Nanobody mutants against a Melainabacteria transcriptional regulator

The target is a transcriptional regulator from unclassified Candidatus Melainabacteria.

Target sequence: MKISSQEEYGLRCLLQVARLTSKGELASLEGIANAEHISSDYAAKLLTVLRQTNLVESVRGKNGGYKLTKLPETIYLDEVIRHLSGELFETESCQQFTGNDSKCVHISCCSIRSVWLSISQILFGILKKITLKDLMQKEDILTKYLKNDLSLAS

Starting nanobody, numbered sequentially along the chain: QVQLVESGGGLVQAGDSLRLACAASGIGDLEYRVGWFRQAPGKEREYIARILDDGSGQYYADSVKGRYTISRDNAKNTAYLQMNSLKPEDTANYYCAANVYDSSRRTYGFKQYWGQGTQVTVSS

All structures and mutation effects here are inferred from a model's prediction of the interface, not measured.

S103K, in the nanobody's CDR3, is predicted to be tolerated, with binding about unchanged. Neither serine nor lysine keeps a contact with the target, although binder Y108 now rests against target R82. The starting design remains the current lead.

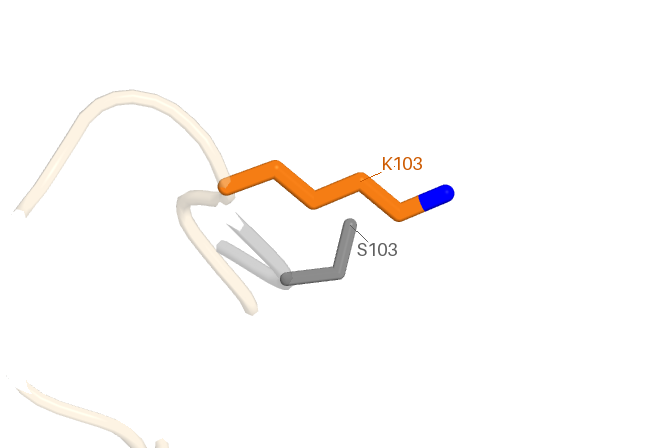
S103K, with the old side chain gray and the new one orange; target residues, blue in other close-ups, are too distant to appear. Each close-up shows one of several predicted models, with close polar atoms joined by dashes; the discussion ignores those that don't recur across predictions.

Q112Y, in CDR3, is predicted to impair binding severely. Glutamine lies against target K70 and hydrogen-bonds to T74, whereas the mutant cannot be placed reliably on the target. A bulky ring may be unable to reproduce the slender amide's bond.

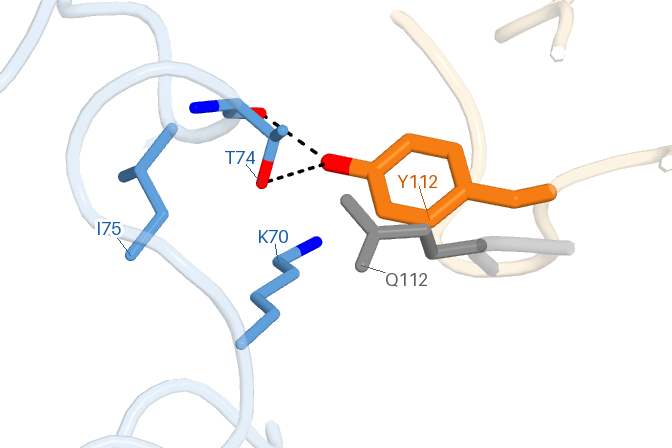
Q112Y beside target K70, T74 and I75.

With R33T, in CDR1, predicted binding is far weaker. Arginine packs against target Y76 and forms salt bridges with D78 and E79. The mutant's pose is uncertain, but a short, neutral threonine probably leaves this acidic patch without a partner.

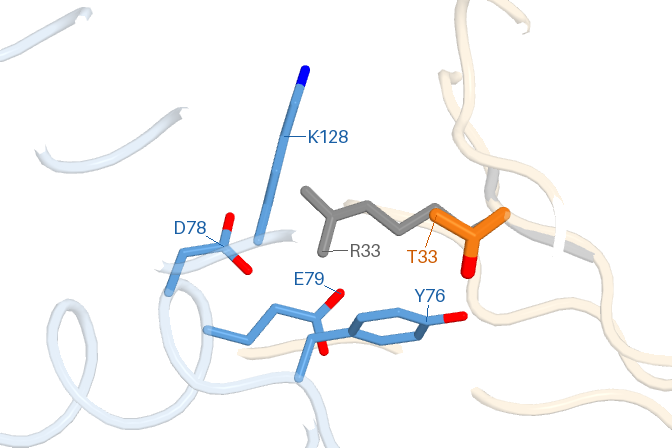
R33T laid onto the earlier design's pose, with target Y76, D78, E79 and K128.

The CDR3 mutant G109L+F110E underperforms badly in silico. Binder G109 has no stable contact, while F110 leans on target E79. A glutamate there could repel E79, but the model finds no dependable pose, and the two mutations are not tested separately.

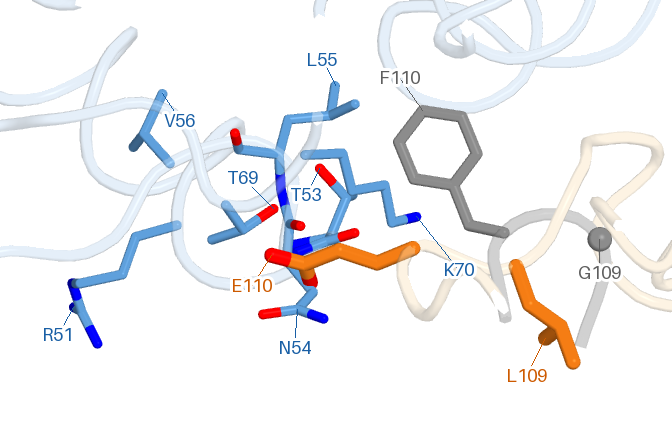
G109L+F110E laid onto the earlier design's pose, with target residues including T53, N54 and K70.

R50A+S56V, in CDR2, is predicted to be highly damaging. Binder R50 packs against target Y76 and T131, forms a salt bridge with D134, and hydrogen-bonds to Y145 and the K129 backbone; binder S56 has no regular partner. Losing the arginine is the likelier cause, though the paired change and unresolved pose leave this unproven.

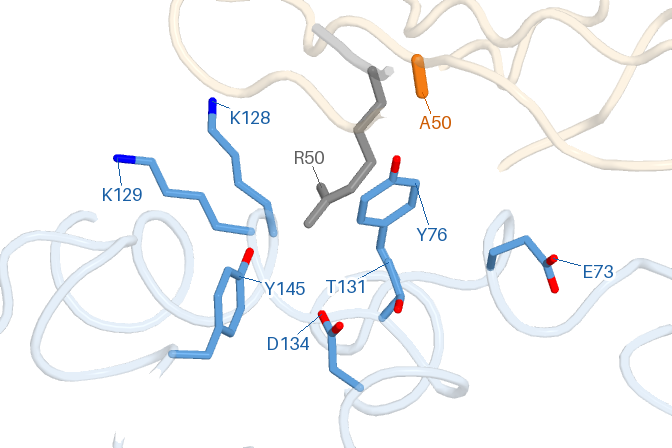
R50A among target Y76, K129, T131, D134 and Y145.

For R50V+F110Q, spanning CDR2 and CDR3, predicted binding is sharply reduced. Valine cannot supply arginine's polar bonds, and glutamine lacks the ring that meets target E79. Either loss could matter, and the mutant is not docked with confidence.

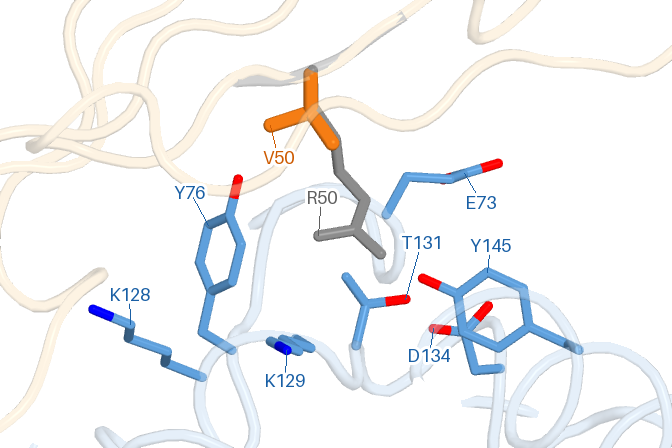
R50V laid onto the earlier design's pose, with target Y76, K129, D134 and Y145.

D54G, in CDR2, is predicted to impair binding greatly. It removes a salt bridge to target K128, and no clear binding mode remains. Besides dropping the charge, glycine may loosen the loop.

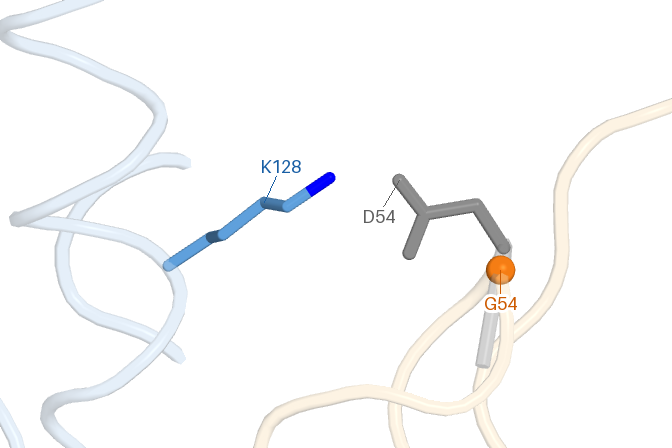
D54G next to target K128.

L52Y, also in CDR2, gives much weaker predicted binding. Leucine sits against target K128, whose long hydrocarbon stem suits an aliphatic neighbour. Tyrosine may be too large for this space, although its placement is too uncertain to show a clash.

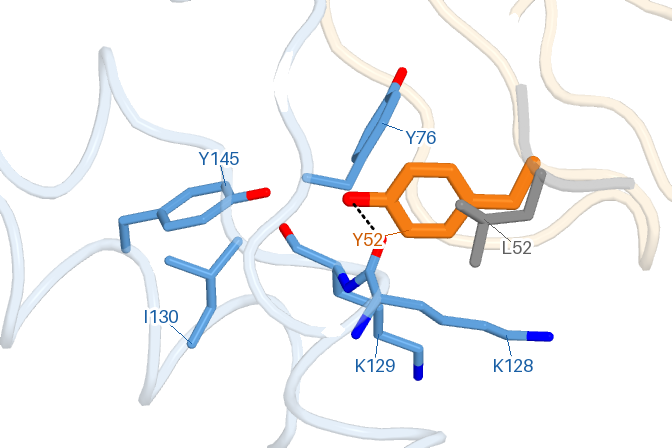
L52Y with target Y76, K128, K129, I130 and Y145.

F110S, in CDR3, underperforms in silico, plainly but less drastically. Serine offers little of the surface that phenylalanine lays against target E79, and the pose becomes unreliable. This single mutation suggests that the ring contributes in its own right.

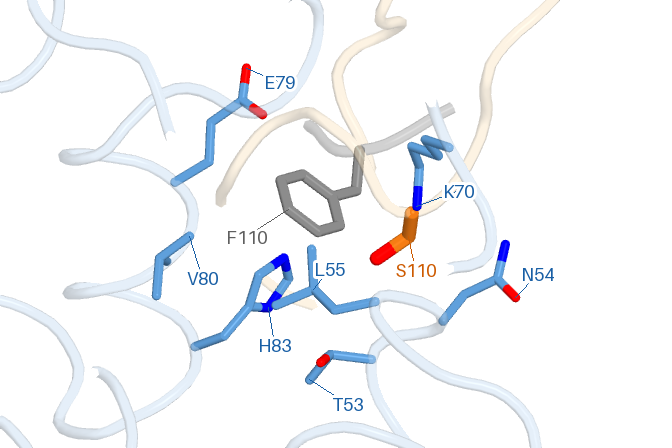
F110S with nearby target residues, including E79, V80 and H83.

R50F+N99I, in CDR2 and CDR3, is predicted to be very damaging. Binder N99 hydrogen-bonds to the backbone of target T74 and touches Y76. Hydrophobic replacements can make neither that side-chain bond nor the polar bonds of R50, which may explain why the complex is poorly defined. The starting design is still the current lead.

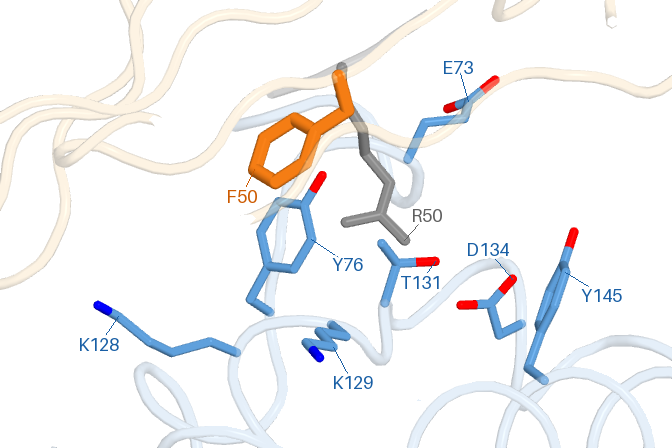
R50F surrounded by target Y76, K129, T131, D134 and Y145.

Y59H, in CDR2, is predicted to improve binding and becomes the current lead. Tyrosine contacts target K129 and Y145; histidine keeps only Y145, while binder L52 gains a contact with target Y76. The smaller ring may let CDR2 settle more favorably.

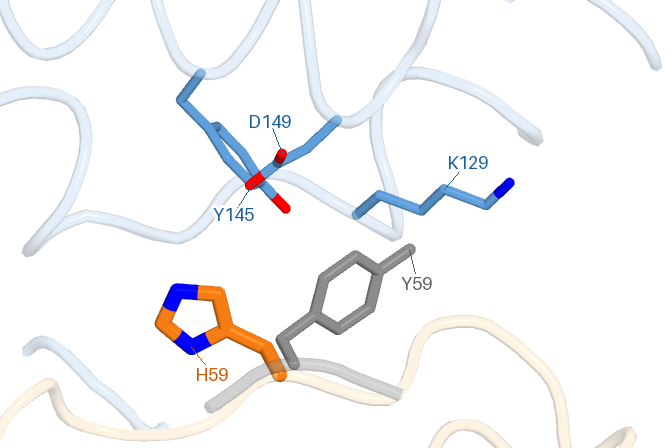
Y59H near target K129, Y145 and D149.

When D54S is added to this lead, predicted binding is reduced. Here the aspartate only grazes target K128; serine has no lasting contact, and binder L52 loses target Y76. Together with D54G, this suggests that a negative charge near K128 helps even without a close salt bridge.

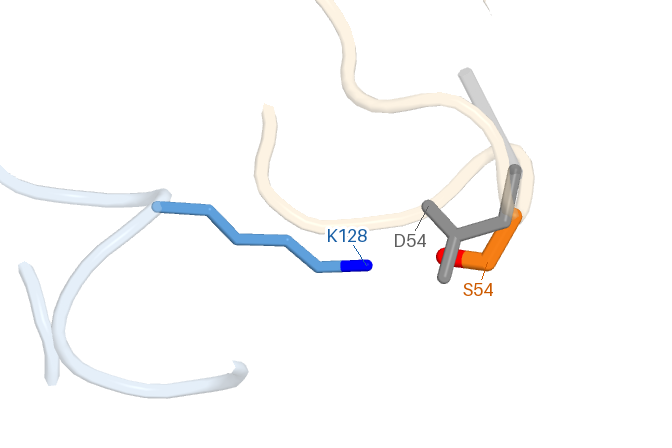
D54S next to target K128.

N99Y, in CDR3, underperforms the current lead by a wide margin in silico. It removes the amide that bonds to the backbone of target T74, and the mutant has no trustworthy pose. A large ring probably fits poorly so near the target's main chain.

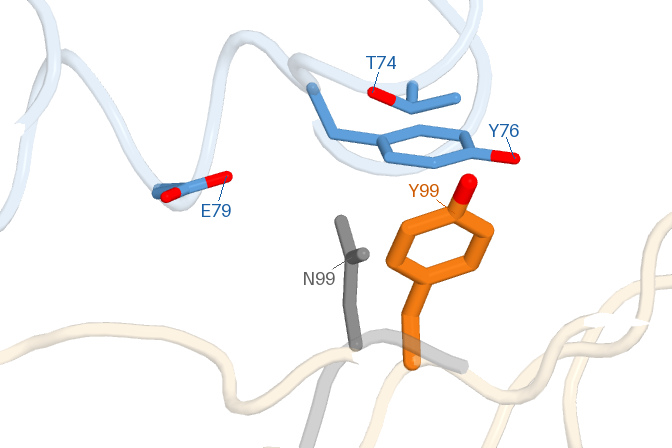
N99Y with target T74, Y76 and E79.

With N99F, predicted binding is also far weaker. The ring does pack against target T74 and Y76, but the backbone hydrogen bond disappears. Binder R33 also loses its salt bridge to target E79, and binder L52 its contact with Y76. The added packing apparently cannot make up for these losses.

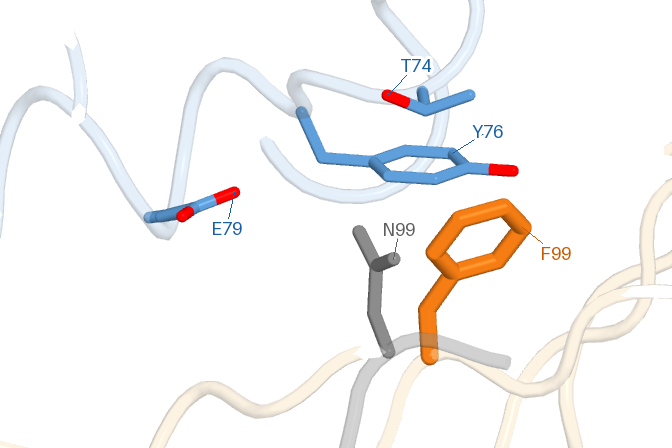
N99F with target T74, Y76 and E79.

D53L, in CDR2, is predicted to be severely damaging. Aspartate forms a salt bridge with target K128, which leucine cannot do, and the mutant's position on the target is unclear. This again points to a preference for acidic residues around that lysine.

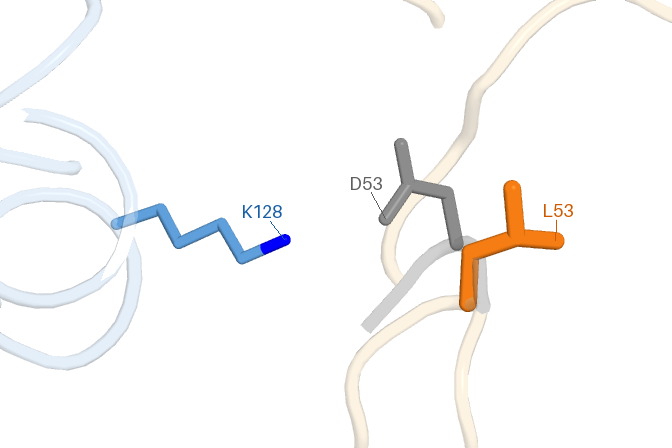
D53L beside target K128.

The CDR3 mutant Y108H+G109L outperforms the current lead in silico, and both mutations are carried forward with Y59H. Binder Y108 packs against target H83 and bonds to it through its own backbone, whereas H108 only brushes target Q52 and H83. Glycine 109 scarcely reaches H83, but leucine lies against both target R82 and H83. Elsewhere, binder N99 gains a contact with target E79 and binder F110 with R82, while binder L52 loses target Y76. Broader packing along this helix plausibly explains the gain, though neither mutation can be credited alone. The result also makes F110E the likelier problem in G109L+F110E.

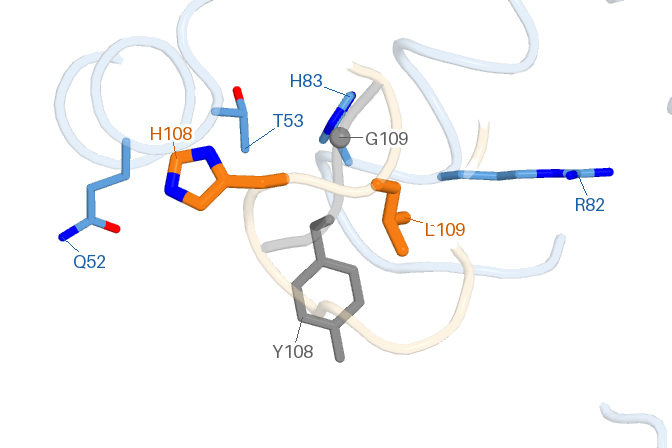
Y108H+G109L with target Q52, T53, R82 and H83.

G57F, in CDR2, is predicted to be advantageous and joins the current lead. Glycine makes only marginal contact with target K129, whereas phenylalanine rests on K129 and L150, presumably covering nonpolar surface that was left open. Binder F37 also picks up target E73, and binder R50 recovers the T131 contact and D134 salt bridge seen in the starting design.

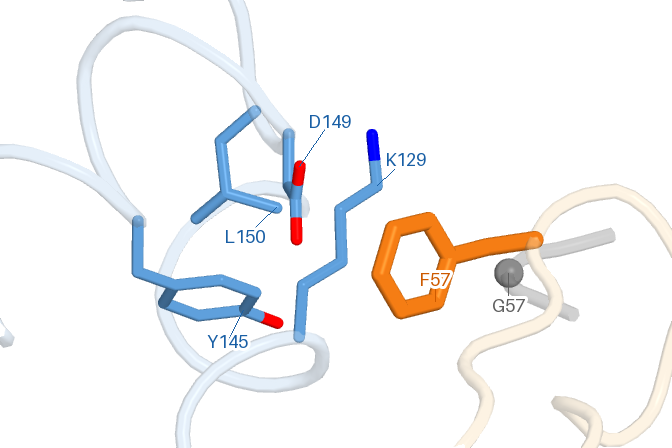
G57F near target K129, Y145, D149 and L150.

The best design overall is G57F+Y59H+Y108H+G109L, with a confidently modelled interface and far stronger predicted binding than the starting nanobody.

Final sequence: QVQLVESGGGLVQAGDSLRLACAASGIGDLEYRVGWFRQAPGKEREYIARILDDGSFQHYADSVKGRYTISRDNAKNTAYLQMNSLKPEDTANYYCAANVYDSSRRTHLFKQYWGQGTQVTVSS

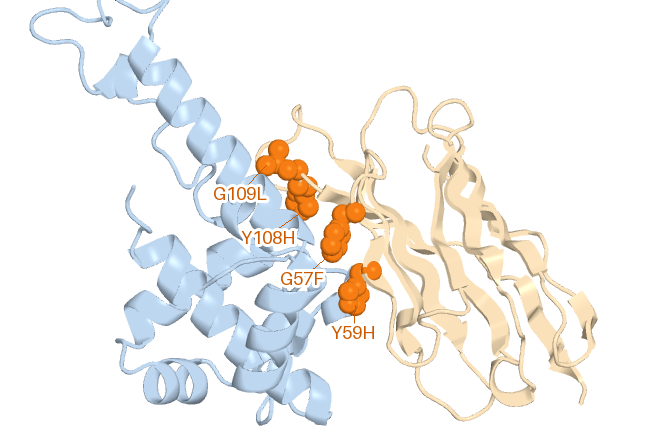
The whole final complex, with the target pale blue, the binder pale orange and side chains that differ from the start as orange spheres.

Against this target, the predictions favor a binder with a polar centre that matches the target's charges. That means arginine at 33 for target D78 and E79, arginine at 50 for target D134, Y145 and the K129 backbone, and aspartates at 53 and 54 near target K128. The case for R50 rests on its contacts and on double mutants only. Amides are favored at 99 and 112, where they hydrogen-bond to target T74.

Around this centre, the predictions favor well-fitted packing. In CDR2, L52 meets target K128 and K129, F57 covers K129 and L150, and the compact H59 meets Y145. In CDR3, F110 and L109 lie along the target helix bearing E79, R82 and H83, with H108 bonding to the backbone of target Q52 in the final model. Framework residues F37, R45, Y47 and W114 together cover target L71, E73 and T74, though no mutant tests them.

The predictions argue against removing the paired charges, putting aromatic rings at 52, 99 or 112, or replacing F110 with a small or polar residue. Added bulk looks most useful where a glycine falls just short of the target, as at 57 and, alongside Y108H, at 109.